Student: What is the target, and where does the binder sit?

Tutor: It is bacterial very short patch repair endonuclease. A 63-residue minibinder covers its N-terminal stretch and an aromatic patch bordered by basic residues.

Student: Here is the target: MVDVVDAATRSRMMSGIRGRNTKPERLIRSLLHRRGFRFRIDVRDLPGRPDIVLPRYRAVVFVHGCFWHGHGCHLFKWPQTRPEFWREKIGRNRANDERAVAALRAAGWRVAIVWECALRGANRDVEGVVQQLADWLKDGRGADQSTATTAGSGDHDTLELSL

And the starting binder: MPSKVVLLMKINSIKIRFFDEEGKELALIILPDLDYEEFEKVMEKVEKFADENGIELVEKDEN

Backbone model:
């Protein structure tokens, strides 16, 4: 009797699937850590489960894949197969992202989004991205003391890094 | 022979669960951190498996 999900069947389903070699959030975490930032990961009870949580700075960081989050950049193209499925899935991902950011901000968190396009390509500047993130984190700490009361305060509570 | 296969999809990952007619889970395959091409390939392979064997396929987005 052949097992319906035996080793051969499992192998055929996994054939051609490489799995992840690197995670961009791990690189960002490493570079922030080297700059002396302390953070938590895997904080599952926060909206959107941010990739990096920095309580000292009242900040969270999302590292978003441009395809998966529907970023309006050169890394995103609508798939030509299953167009209704992909429209619904990407749309749901974007709607969930918007809700998570809104909930985090309502709870007093500052939110940064680092897009994949800022981290990939021949002209990428990962150190520059992390420097901007670091500067924003530190500015918000001062903003927590006084500048947080500034109306129309540009990027004090939010940051978005992309190409 | 499973009677039902469930694709559980998160943002970029897929879990494939196989069940018999009594609802007993027969197998689980976890595929994390897929790129778009890999994600499509998994969906296609599971759809083909279900089709060829007359198995109910359920797709769920858990994101």
């Amino acid at each position: 009797m052949v097992d319906v999900v035996d080793a051969a069947t499992r192998s055929r389903m996994m054939s051609g699937i490489r799995g992840r070699n690197t995670k961009p959030e791990r690189l960002i975490r490493s570079l922030l850590h080297r700059r002396g930032f302390r953070f938590r990961i895997d904080v599952r009870d926060l909206p959107g489960r941010p990739d990096i949580v920095l309580p000292r700075y009242r900040a969270v960081v999302f590292v978003h894949g441009c395809f998966w989050h529907g970023h309006g950049c050169h890394l995103f193209k609508w798939p030509q197969t299953r167009p209704e499925f992909w429209r619904e899935k990407i749309g749901r991902n974007r709607a969930n992202d918007e809700r998570a950011v809104a909930a985090l901000r309502a709870a007093g968190w500052r939110v940064a989004i680092v897009w994949e396009c800022a981290l990939r390509g021949a002209n990428r500047d990962v150190e520059g991205v992390v420097q901007q993130l670091a500067d924003w984190l530190k500015d918000g700490r001062g903003a927590d003391q006084s500048t947080a009361t500034t109306a129309g305060s540009g990027d004090h509570d939010t940051l978005e890094l992309s190409l | 022979m499973p009677s039902k296969v469930v694709l559980l999809m998160k943002i970029n990952s897929i879990k494939i669960r196989f069940f018999d007619e009594e609802g007993k889970e027969l197998a689980l395959i976890i595929l994390p951190d897929l790129d778009y091409e890999e994600f499509e390939k998994v969906m296609e392979k599971v759809e083909k498996f279900a089709d060829e064997n007359g198995i109910e396929l359920v797709e769920k987005d858990e994101n």

How are substitutions judged?

Tutor: Each round alters the best binder so far, the baseline, and is compared with it. All structures and outcomes are computed, not measured experimentally.

Student: Should I expect P2V with N12W to leave binding intact, or change it?

Tutor: These loop residues, P2 and N12, touch target V4 and W68 respectively. Predicted binding changes greatly for the worse. The binder cannot be placed reliably; tryptophan may be too bulky here, though either substitution could be responsible.

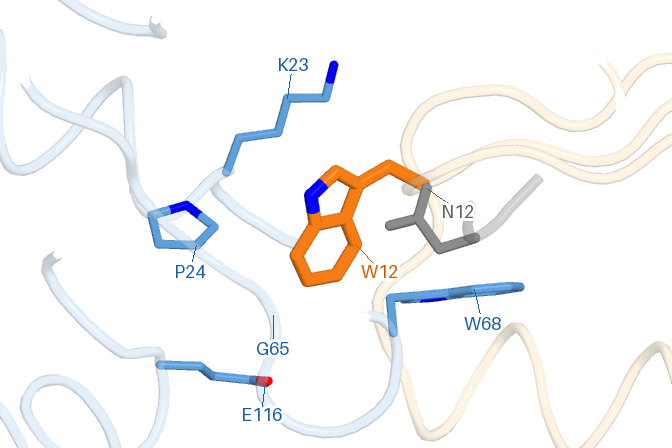
N12W near target K23, W68 and E116, with the old side chain gray, the new one orange and target residues blue. Each close-up shows one of several predicted models, with close polar atoms joined by dashes; the text follows the consensus of the predictions, so the two can differ.

Student: Evaluate the effect of I29L with E38H on affinity.

Tutor: Strand residue I29 touches target R10 and M14; helix residue E38 touches target I17 and hydrogen-bonds to the R18 backbone. Predicted affinity decreases. L29 loses target M14, while H38 adds a bond to the target G16 backbone, and binder K41 and N63 lose hydrogen bonds. These contacts reveal no clear cause.

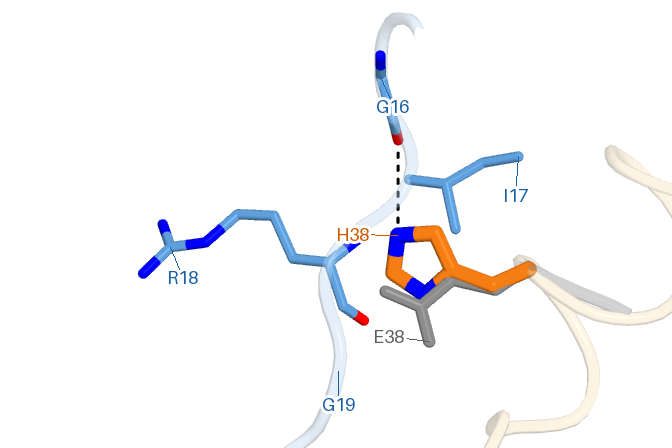
E38H beside target G16, I17 and R18.

Student: Does F39Y with E40D compromise recognition?

Tutor: In the helix, F39 nestles among target W68, F85, W86 and K89, while E40 bonds to target T81, W86 and R82. Yes, predicted recognition is severely compromised, with no dependable binding position. The added hydroxyl may crowd the pocket, and aspartate may not reach glutamate's partners.

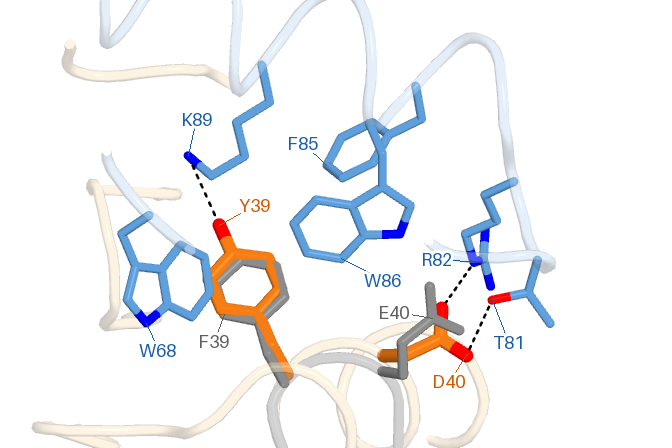
F39Y and E40D among target W68, R82, F85 and W86.

Student: Would L28E with I29Q leave binding intact?

Tutor: The backbone of strand residue L28 bonds to target R10, and I29 touches target R10 and M14. Modelled binding changes for the worse. Placement is uncertain, but polar side chains may suit this hydrophobic strand poorly.

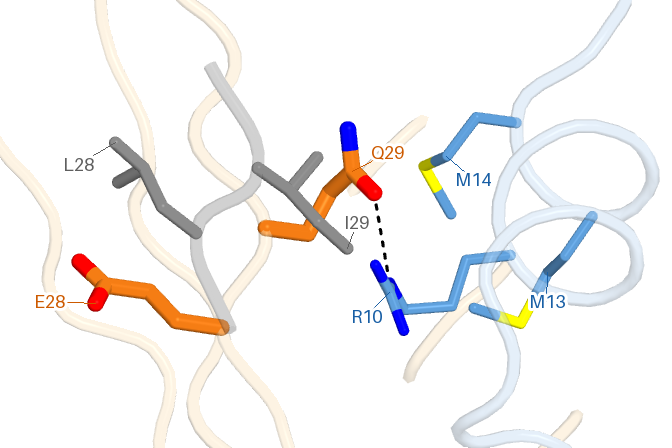
L28E and I29Q near target R10, M13 and M14.

Student: How does M1I with P2L affect affinity?

Tutor: Both original residues, in the binder's opening loop, rest against target V4. Predicted affinity falls sharply. No trustworthy arrangement emerges, so contacts cannot explain the drop.

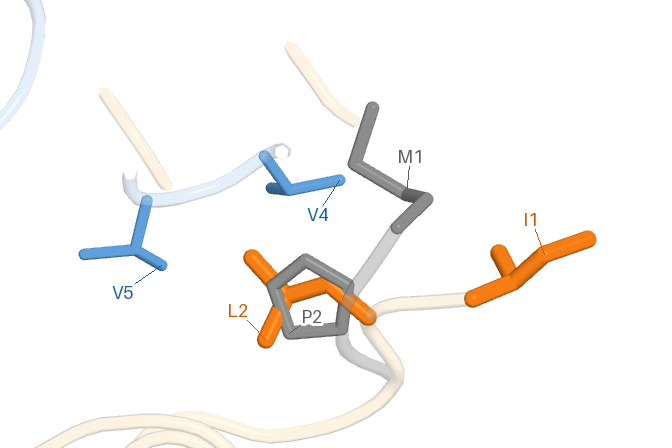
M1I and P2L, overlaid on the baseline's pose, near target V4 and V5.

Student: Is recognition compromised by F18L with F39V?

Tutor: Strand residue F18 touches target V5 and M13, and F39 occupies the aromatic pocket. Yes, predicted recognition suffers badly, and the binder finds no reliable position. Smaller side chains probably leave hydrophobic space unfilled.

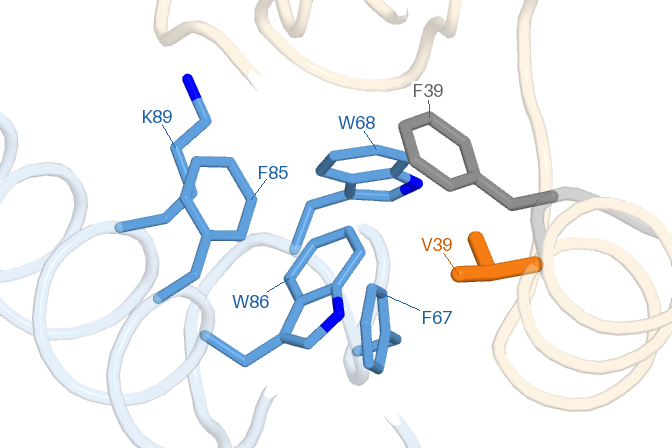
F39V amid target W68, F85, W86 and K89.

Student: Should I expect M9L with I11E to change binding?

Tutor: Strand residue M9 touches target F85; loop residue I11 lies against target W68 and H69. Predicted binding changes for the worse. L9 keeps its contact, while E11 hydrogen-bonds to target H69 but leaves W68. A carboxylate probably covers that ring less well than isoleucine.

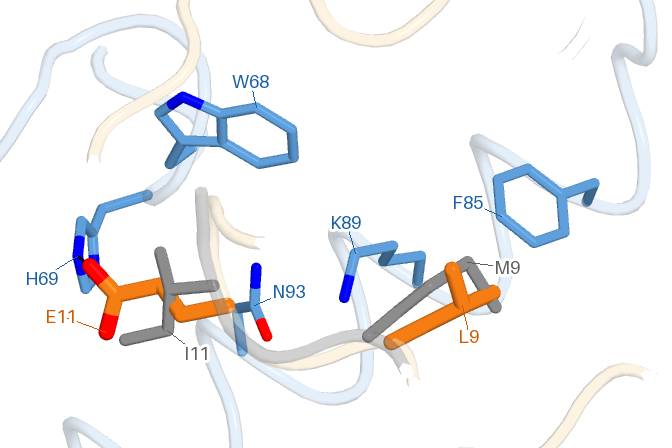
M9L and I11E near target W68, H69 and F85.

Student: Evaluate N12V with N63L for affinity.

Tutor: N12 touches target W68, and the binder's terminal N63 hydrogen-bonds to target N93 and, through its backbone, N96. Computed affinity decreases greatly. With placement unresolved, I can only infer that one or both loop positions prefer polar residues.

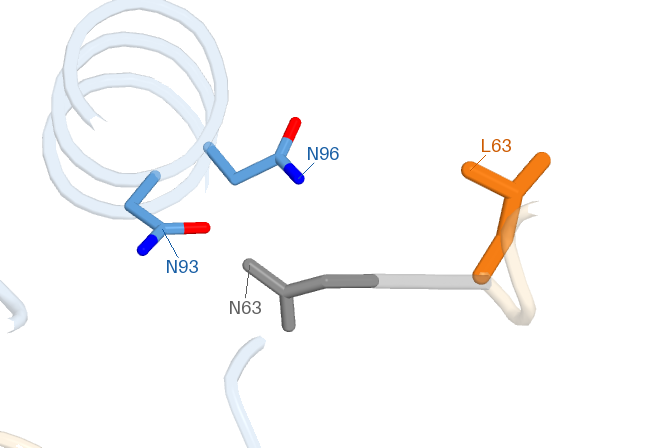
N63L, overlaid on the baseline's pose, beside target N93 and N96.

Student: Does E38S with K45I compromise recognition?

Tutor: E38 contacts target I17 and R18. Helix residue K45 touches target M13 and bonds to the R12 and S15 backbones. No, predicted recognition is essentially unaffected, and the baseline stays. The hydrogen bonds disappear while contacts with target I17 and M13 remain, suggesting those bonds are dispensable.

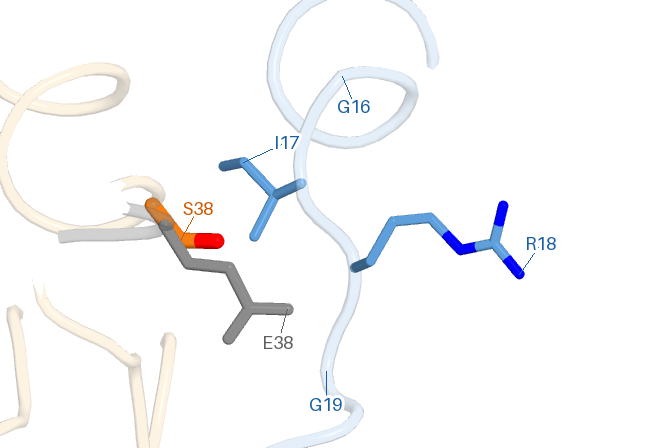
E38S beside target I17 and R18.

Student: Will Y36I with E47Q leave binding intact?

Tutor: In the helix, Y36 touches target F67, P79 and W86, and E47 forms a salt bridge with target R82. Expected binding changes for the worse. I36 retains only target F67, and Q47 has no lasting partner. Either the reduced packing or the missing charge could matter.

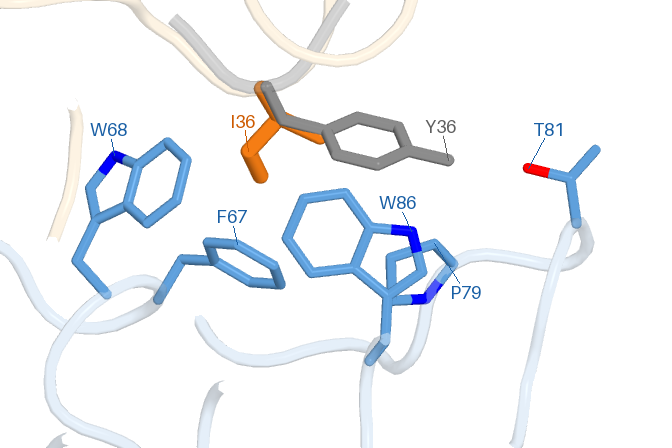
Y36I near target F67, P79 and W86.

Student: What does P2A with Y36P do to affinity?

Tutor: P2 touches target V4, and Y36 meets target F67, P79 and W86. Predicted affinity increases, making this the baseline. A2 keeps its contact; P36 holds target F67 and W86 and exchanges P79 for W68. Proline's compact ring may fit these aromatics well, although alanine could contribute too.

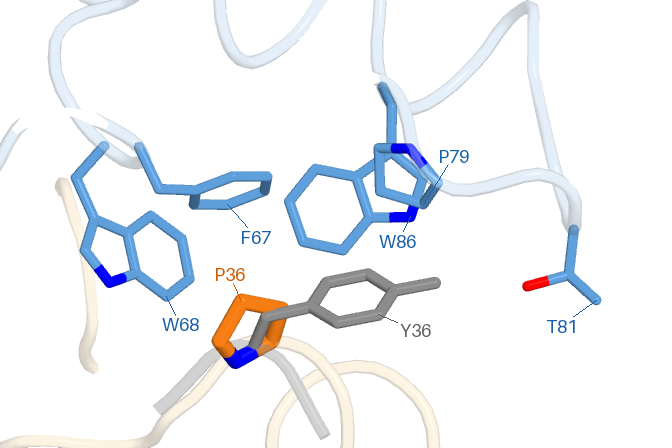
Y36P near target F67, W68 and W86.

Student: Does N12D with E38A compromise recognition?

Tutor: N12 touches target W68, and E38 now bonds to the target G19 backbone. No, predicted recognition improves, and both substitutions carry forward. D12 keeps target W68 and hydrogen-bonds to N21. A38 only grazes the target, while binder D35 gains a backbone bond with target G19. Aspartate may suit the basic surroundings, and alanine may let the backbones approach.

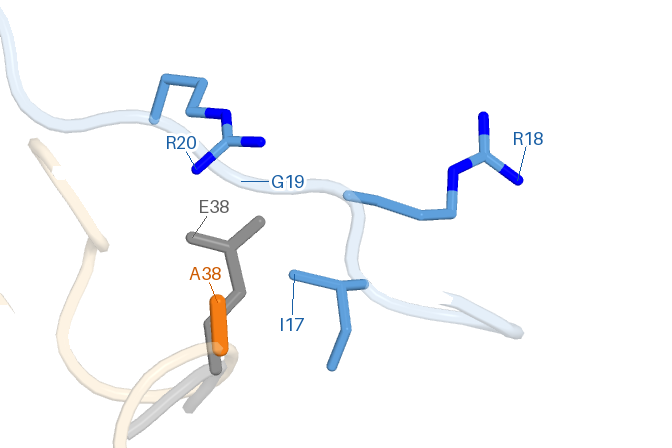
E38A beside target I17 and G19.

Student: Should I expect I11Q with L28I to change binding?

Tutor: In this baseline I11 touches target W68, while L28 has no persistent contact. Predicted binding changes much for the worse, leaving the placement uncertain. As with glutamate, a polar residue at binder position 11 may cover that ring poorly, though L28I could share the blame.

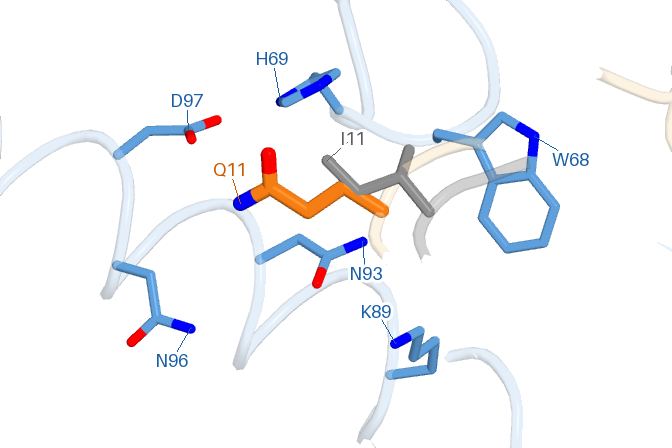
I11Q near target W68, H69 and K89.

Student: Evaluate the effect of F18Y with F49Y on affinity.

Tutor: F18 and helix residue F49 both touch target M13. There is no discernible effect on predicted affinity, so the baseline stands. Both tyrosines keep that contact, and Y18 adds target V5. There seems to be room for the hydroxyls.

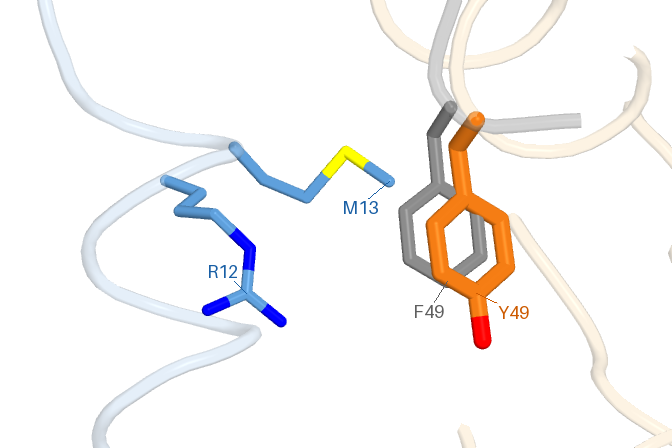
F49Y beside target R12 and M13.

Student: Is recognition compromised by A27V with E47R?

Tutor: Strand residue A27 touches target V5, and E47 pairs with target R82. Yes, modelled recognition is heavily compromised. V27 keeps its contact, but R47 puts positive charge beside target R82, which loses its packing with binder E40 and M43. Repulsion is the likely cause, though it is not isolated.

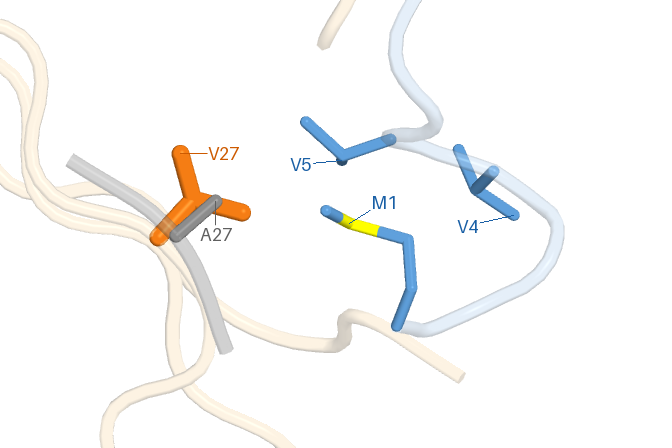
A27V near target M1, V4 and V5.

Student: Would K10R with F49L leave binding intact, or change it?

Tutor: Strand residue K10 bonds through its backbone to target K89, and F49 touches target M13. Predicted binding changes for the better, and both are kept. Binder R10 bonds to the target G48 backbone and lies against target R49 despite their like charges. Binder L49 touches target V4 and M13, and the target K89 bond passes to binder I11. Arginine's reach and leucine's fit may both help.

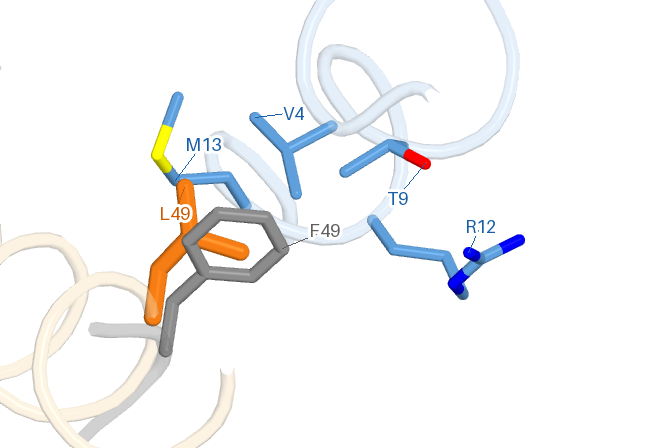
F49L near target V4 and M13.

Student: Which design is best overall?

Tutor: The one carrying P2A, K10R, N12D, Y36P, E38A and F49L. Its interface is confidently modelled, and it is predicted to bind far better than the start: MASKVVLLMRIDSIKIRFFDEEGKELALIILPDLDPEAFEKVMEKVEKLADENGIELVEKDEN

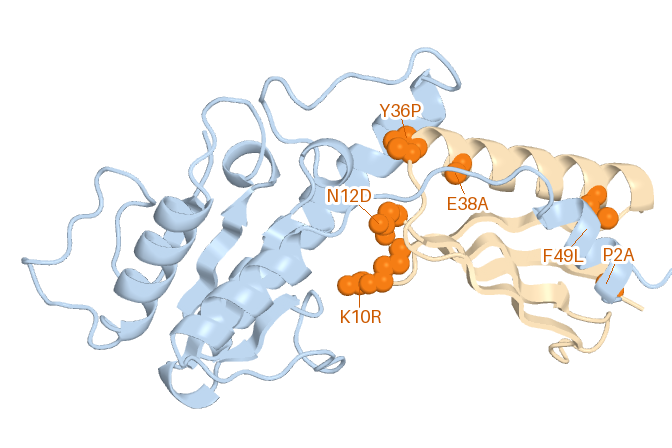
The final complex, with the target pale blue, the binder pale orange and the changed side chains as orange spheres.

Student: What does this target want from a binder?

Tutor: Substitutions come in pairs here, so individual preferences are inferences. The predictions favor hydrophobic cover for the target's aromatic patch of F67, W68, F85 and W86, supplied by binder I11, P36 and F39. They also favor acids around it: binder E40 and E47 near target R82, and D12, which finally forms a salt bridge with target K23.

Along the target's N-terminal stretch, they favor nonpolar contact from binder F18, I29 and L49, with tyrosine tolerated at 18 and 49. Small residues suit binder positions 2 and 38, and arginine suits position 10.

They disfavor shrinking or hydroxylating binder F39, shortening E40, polar residues at 11 or 29, hydrophobic ones at 12, larger branched ones at 2, and positive charge at 47.